# Tuning an antibody against RsxG

The target is the electron transport complex subunit RsxG from Gammaproteobacteria: AYLATKNGEPTAIAIESIAPDGYNGEIKVITGIDNQGNILGTRVLSHQETPGLGDKIDLRVTDWILSFTGKQVTENNWNSWKVRKDGGDFDQFTGATITPRAVVKVVRNTV

The starting antibody Fv has a heavy chain (HC) and a light chain (LC), each numbered sequentially: VH: QVQLVQSGAEVKKPGASVKVSCKASGYTFLNDAIHWVRQAPGQGLEWIGKIDPLFGETHFNQKFEDRATLTVDRSTSTVYMELSSLRSEDTAVYYCAKVAHMFLGYWGQGTTVTVSS VL: DIQMTQSPSSLSASVGDRVTITCRTSGNIYGSLAWYQQKPGKAPKLLIYNADTLLDAVPSRFSGSGSGTDYTLTISSLQPEDFATYYCQHNVRLPYTFGGGTKVEIK

All structures and binding effects here are computed, not measured, and may be mistaken.

## The first and second HC loops

The first variant carries HC p.Leu30Pro, at a leucine that only grazes target Thr69. Given this replacement, the binder is expected to bind the target far worse. No reliable pose emerges. Since the leucine contributes so little contact, the likelier cause is that proline's rigid backbone distorts the loop.

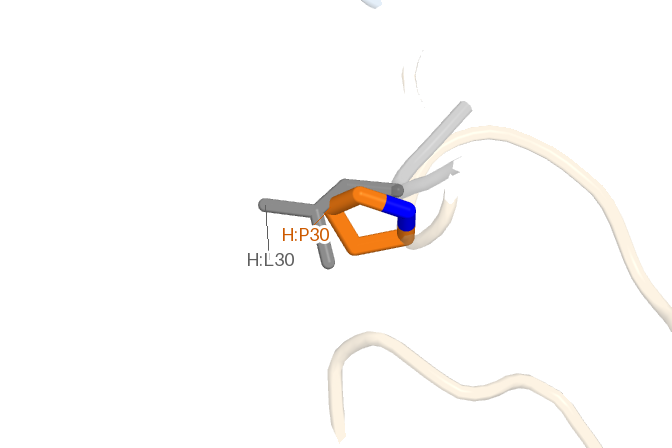
HC p.Leu30Pro, with the old side chain gray and the new one orange; target residues, blue in close-ups, are too distant to appear here. Here and below, any dashes link polar atoms that lie close in one sampled model; the text follows the consensus of the predictions, so the two can differ.

HC p.Leu54Tyr changes a residue that brushes target Leu40, Gly41 and Thr69. Swapping it in is predicted to leave a far weaker binder than the baseline, the best design so far. The complex cannot be placed with confidence, perhaps because the longer, stiffer tyrosine finds no room beside this target strand.

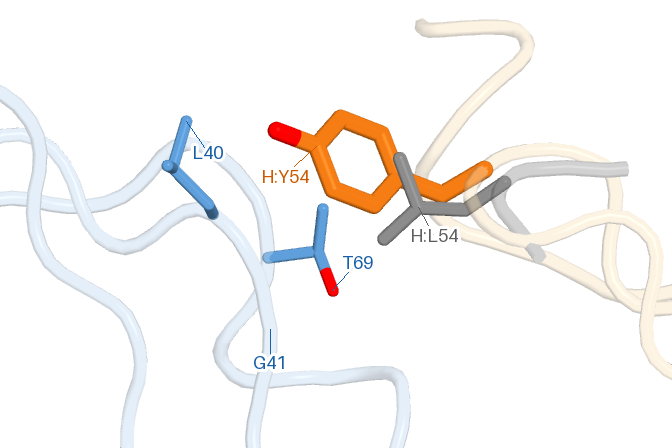
HC p.Leu54Tyr with target Leu40, Gly41 and Thr69.

HC Asp52 forms a salt bridge with target Arg43. When it comes to HC p.Asp52Gln, predicted binding stays about where it was, and the baseline stands. Glutamine gives up the bridge and rests against target Leu66. The charge seems dispensable, possibly because HC Glu57 also pairs with that arginine.

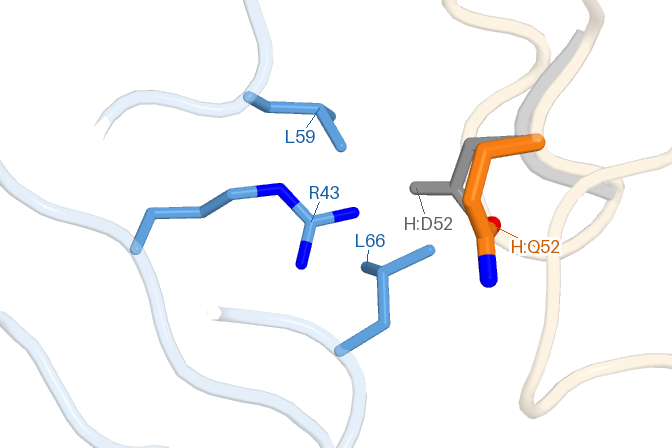
HC p.Asp52Gln with target Arg43, Leu59 and Leu66.

## The third LC loop

LC p.Asn91Tyr enlarges a residue in faint contact with target Lys56, Val61 and Thr62. The modelled interaction loses strength against the baseline. There is no trustworthy pose to inspect, but an aromatic ring may crowd a space that accommodates asparagine.

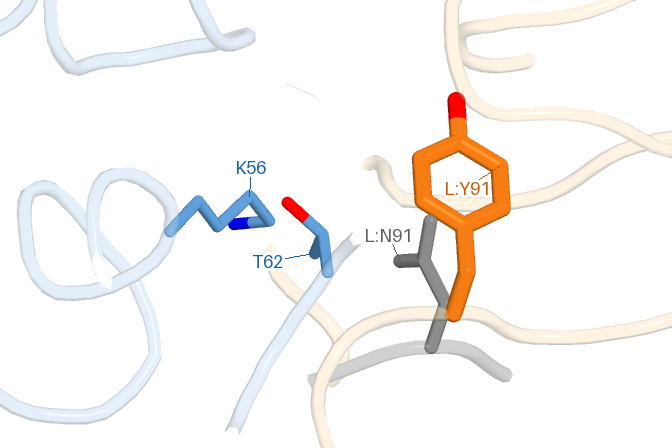
LC p.Asn91Tyr with target Lys56 and Thr62.

LC Tyr96 hydrogen-bonds to the backbone of target Val61. With LC p.Tyr96Thr introduced, predicted affinity falls steeply. The binding geometry becomes uncertain. Threonine has a hydroxyl too, but probably holds it too close to its own backbone to reach the target.

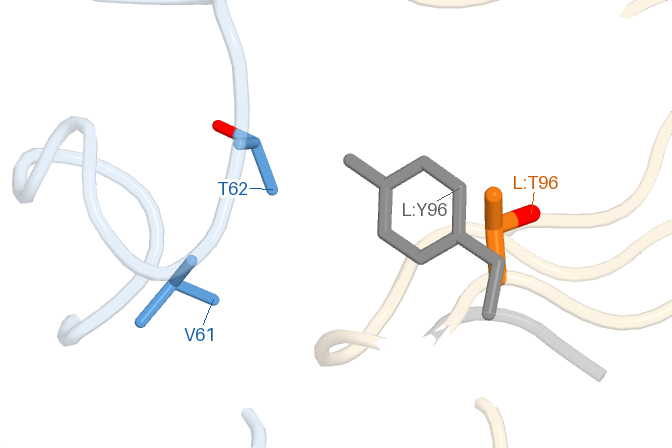
LC p.Tyr96Thr with target Val61 and Thr62.

## Around target Asp63, Arg43 and Arg60

HC His35 makes a hydrogen bond to target Asp63. If the binder is given HC p.His35Ala, it is predicted to bind much worse. No convincing complex results. Alanine cannot supply the bond, and may leave both a cavity and a carboxylate short of a partner.

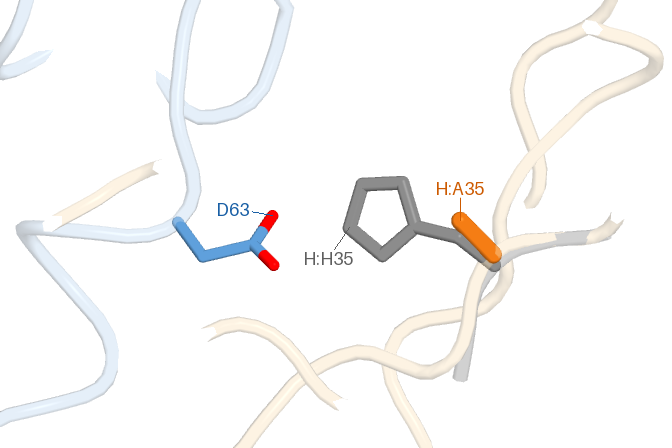
HC p.His35Ala, laid onto the baseline's pose, with target Asp63.

HC Phe55 lies against target Arg43. Swapping in HC p.Phe55Gly is expected to leave a much weaker binder. The antibody has no well-defined placement. Glycine removes all the bulk next to the arginine and makes the backbone more flexible, either of which could be responsible.

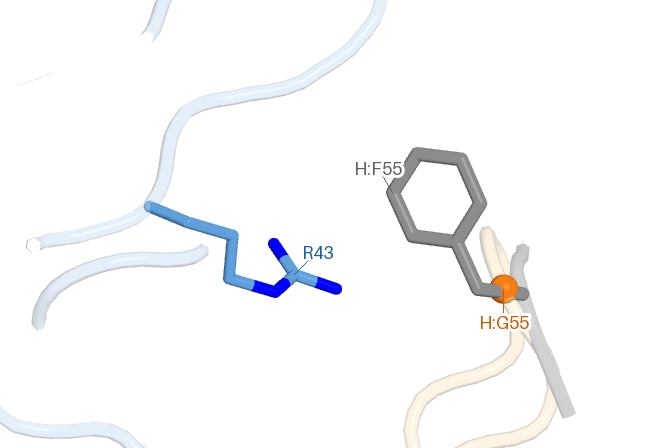
HC p.Phe55Gly with target Arg43.

HC His59 sits against target Leu59 and Arg60. As for HC p.His59Leu, computed binding stays roughly level, and the histidine is retained. The new leucine keeps only the contact with target Arg60, which suggests that this position provides general packing with no special need for histidine's polar ring.

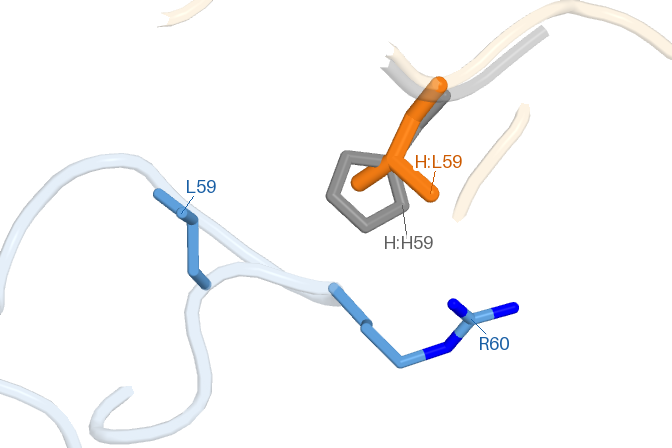
HC p.His59Leu with target Leu59 and Arg60.

LC Leu94 also leans on target Arg60. The interaction made by the LC p.Leu94Pro variant is predicted to lose a great deal of strength against the baseline. Its pose is unresolved. Proline may both shorten the reach toward the arginine and bend the loop that carries LC Tyr96.

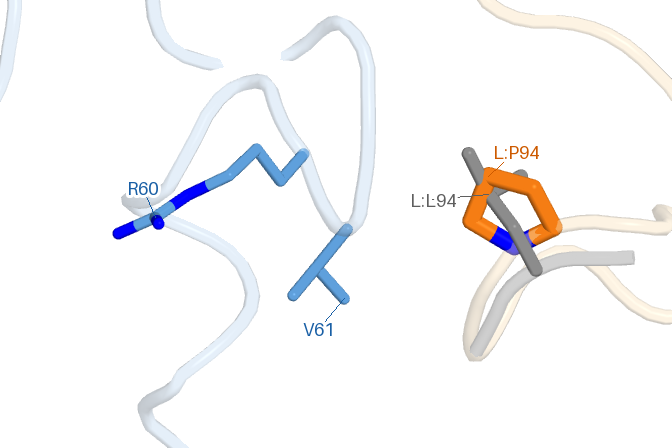
LC p.Leu94Pro with target Arg60 and Val61.

## Across the HC loops

HC Leu104, in the third loop, has no lasting contact with the target. With HC p.Leu104Phe introduced, predicted affinity rises, and this variant becomes the baseline. Phenylalanine makes no consistent contact either, so the contacts do not explain the gain. It might steady the loop by packing within the antibody.

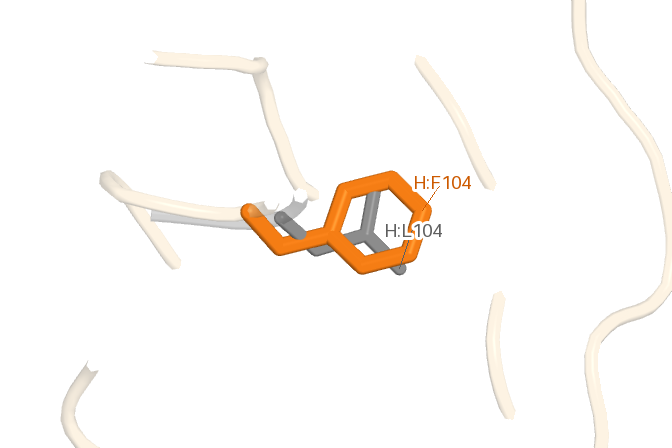
HC p.Leu104Phe, with no target residue near enough to draw.

HC Asn31 rests on target Thr69 and hydrogen-bonds to its backbone. Given HC p.Asn31Tyr, the binder is expected to bind about as well as the new baseline, which stays in place. Tyrosine loses the bond but lies across target Thr69 and Gly70, so broader packing may make up the difference.

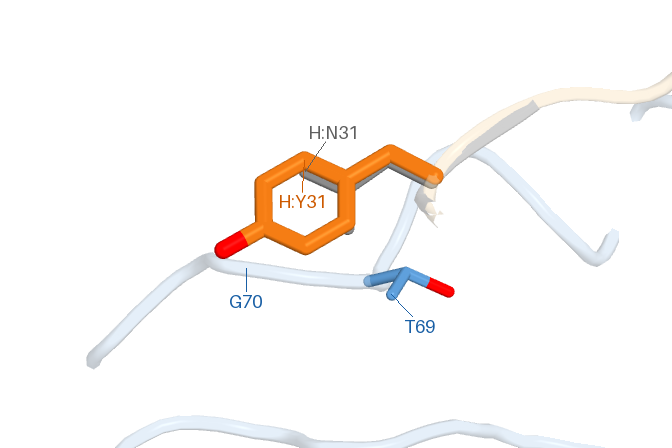
HC p.Asn31Tyr with target Thr69 and Gly70.

The next variant combines HC p.Asp52Ala, at the salt bridge to target Arg43, with HC p.Val99Ala, at a valine pressed against target Asp63. Swapping in both is predicted to leave a stronger binder, and both join the baseline.

HC Ala52 only skims target Arg43, Leu59 and Leu66, and HC Ala99 hardly reaches target Asp63, while HC Glu57 gains packing against target Leu59. Smaller side chains may let the surfaces settle together, though neither replacement can be credited alone.

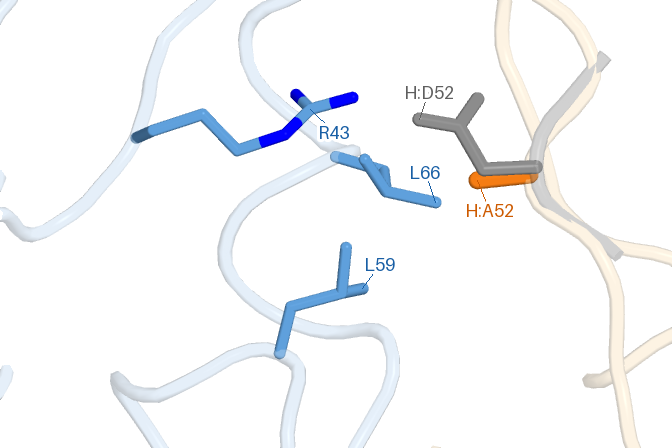
HC p.Asp52Ala with target Arg43, Leu59 and Leu66.

HC p.Phe55Leu returns to the ring that lies against target Arg43. Here, modelled binding stays about where it was, and phenylalanine remains in the baseline. Leucine makes only glancing contact with the arginine. Set beside the glycine result, this suggests that a sizeable side chain matters more than an aromatic one.

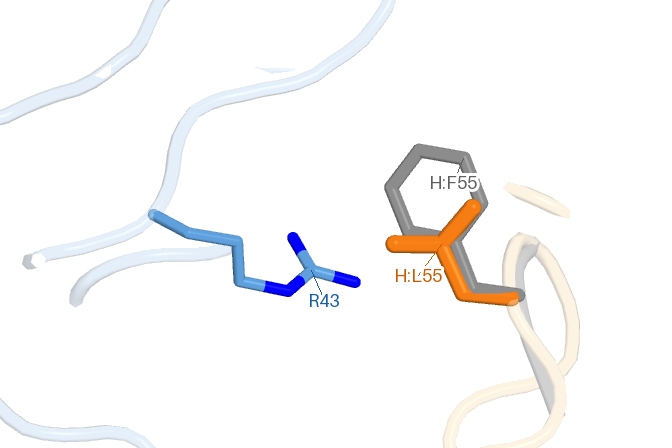
HC p.Phe55Leu with target Arg43.

## The LC beside target Gly52 and Thr94

LC Val92 lightly contacts target Gly52, Asp55, Lys56 and Val61. In the LC p.Val92Tyr variant, the computed interaction loses strength against the baseline. Tyrosine settles on target Pro51 and Gly52, but LC Tyr30 loses its own packing against that glycine. The two rings appear to compete for the same surface.

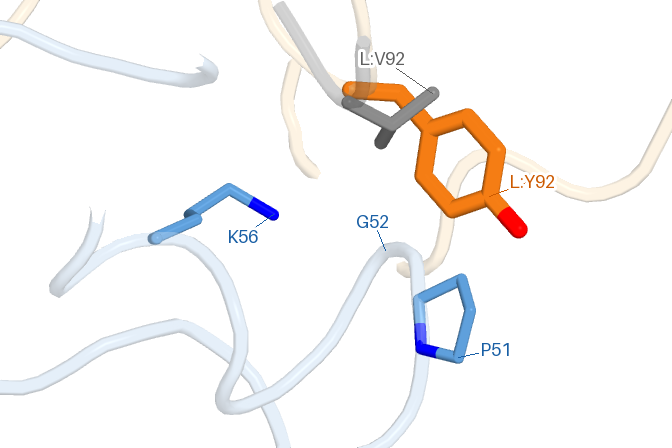
LC p.Val92Tyr with target Pro51, Gly52 and Lys56.

LC Gly31 just reaches target Thr94. With LC p.Gly31Tyr introduced, expected affinity falls. The ring presses against that threonine, while the hydrogen bond to it from LC Asn50 disappears. The added bulk may disturb the local fit, or the loop may need glycine's backbone freedom.

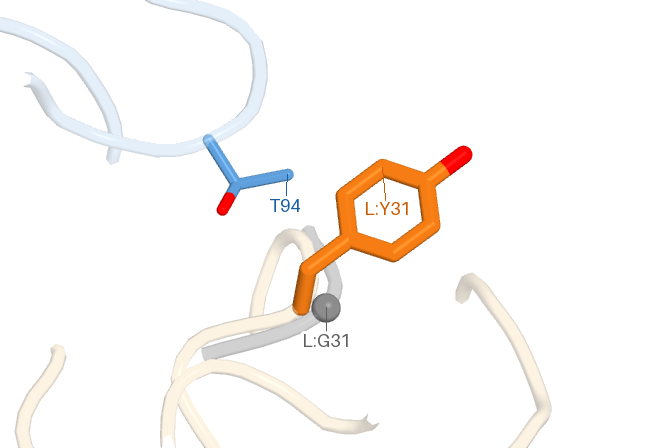
LC p.Gly31Tyr with target Thr94.

## The second HC loop and both first loops

HC Thr58 makes no persistent contact with the target. If the binder is given HC p.Thr58Lys, it is predicted to bind better, and the replacement is carried forward. Lysine has no regular target partner either, so contacts leave the gain unexplained. Longer-range electrostatics or an effect on neighboring HC Glu57 and His59 could contribute.

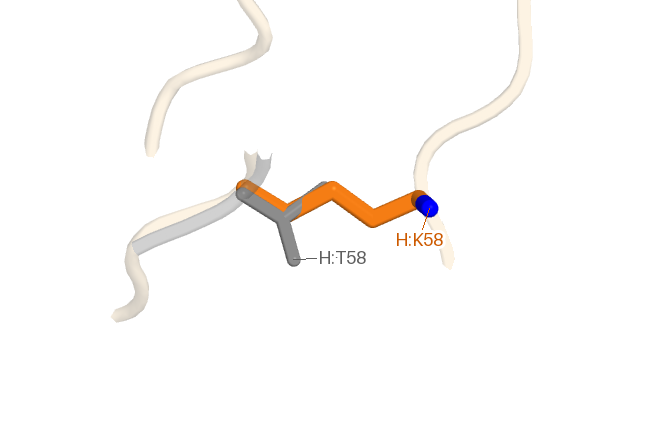
HC p.Thr58Lys, with no target residue close enough to show.

HC p.Asp32Asn neutralizes a negative charge close to the similarly charged target Asp63. It comes with HC p.Lys58Thr, which reverses the previous replacement at a position without stable target contact. Swapping in the pair is predicted to leave a far weaker binder, so neither is kept.

HC Asn32 grazes target Leu66, and HC Ala52 now packs against that leucine. Losing the lysine probably accounts for some of the drop. The asparagine's share is uncertain, but relieving the apparent repulsion does not rescue the variant.

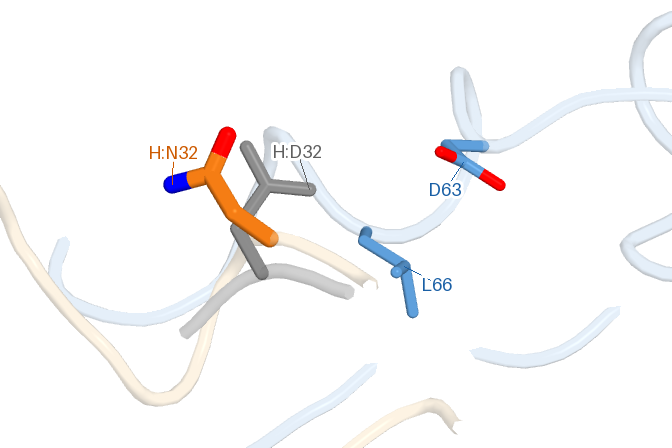
HC p.Asp32Asn with target Asp63 and Leu66.

HC p.Phe55Tyr alters the ring against target Arg43, and LC p.Tyr30Leu accompanies it, at a residue covering target Gly52 and Leu53. When it comes to this pair, predicted binding gets worse, and the baseline holds. Both new residues keep the same partners, and LC Val92 gains packing against target Gly52. The contacts reveal neither the cause of the loss nor which replacement is responsible.

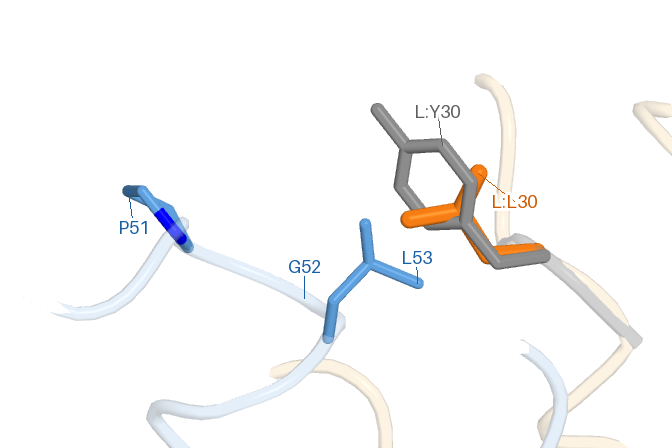
LC p.Tyr30Leu with target Pro51, Gly52 and Leu53.

## The whole interface

The best design carries p.Asp52Ala, p.Thr58Lys, p.Val99Ala and p.Leu104Phe, all in the HC: VH: QVQLVQSGAEVKKPGASVKVSCKASGYTFLNDAIHWVRQAPGQGLEWIGKIAPLFGEKHFNQKFEDRATLTVDRSTSTVYMELSSLRSEDTAVYYCAKAAHMFFGYWGQGTTVTVSS VL: DIQMTQSPSSLSASVGDRVTITCRTSGNIYGSLAWYQQKPGKAPKLLIYNADTLLDAVPSRFSGSGSGTDYTLTISSLQPEDFATYYCQHNVRLPYTFGGGTKVEIK

It is predicted to bind far better than the starting antibody, with moderate confidence in the modelled interface.

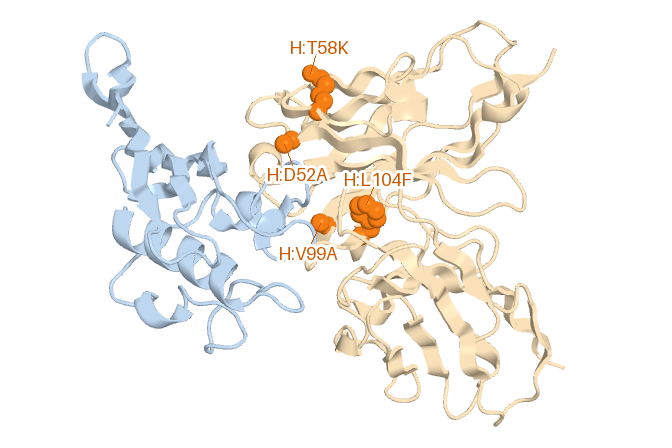
The final complex, with the target pale blue, the binder pale orange and side chains that differ from the start as orange spheres.

The predictions favor a binder that meets the target's Leu59 to Asp63 stretch with well-placed polar groups. HC His35 hydrogen-bonds to target Asp63 and LC Tyr96 to the backbone of target Val61, and shortening either is very costly. HC Lys50, never varied, adds a salt bridge to target Asp63 and a hydrogen bond to the backbone of target Leu59.

Beside the target's arginines, the predictions favor substantial side chains. Target Arg43 accepts phenylalanine or leucine at HC position 55, with HC Glu57 supplying the opposite charge. Target Arg60 is met by LC Leu94 and by histidine or leucine at HC position 59.

Other contacts complete the modelled interface, though their individual worth is untested. HC Met102 lies against target Thr62, Trp64 and Phe93, and LC Tyr30 covers target Gly52 and Leu53. Hydrogen bonds link HC His101 to target Asp91 and LC Ser32 to target Lys56.

The predicted gains come from residues that end up with little or no target contact: alanines together at HC positions 52 and 99, phenylalanine at 104 and lysine at 58. The predictions favor keeping those while avoiding proline at HC 30 or LC 94, glycine at HC 55, and tyrosine at the lightly contacting HC 54 and LC 31, 91 and 92. On this target, a faint contact does not necessarily mean there is room for a larger side chain.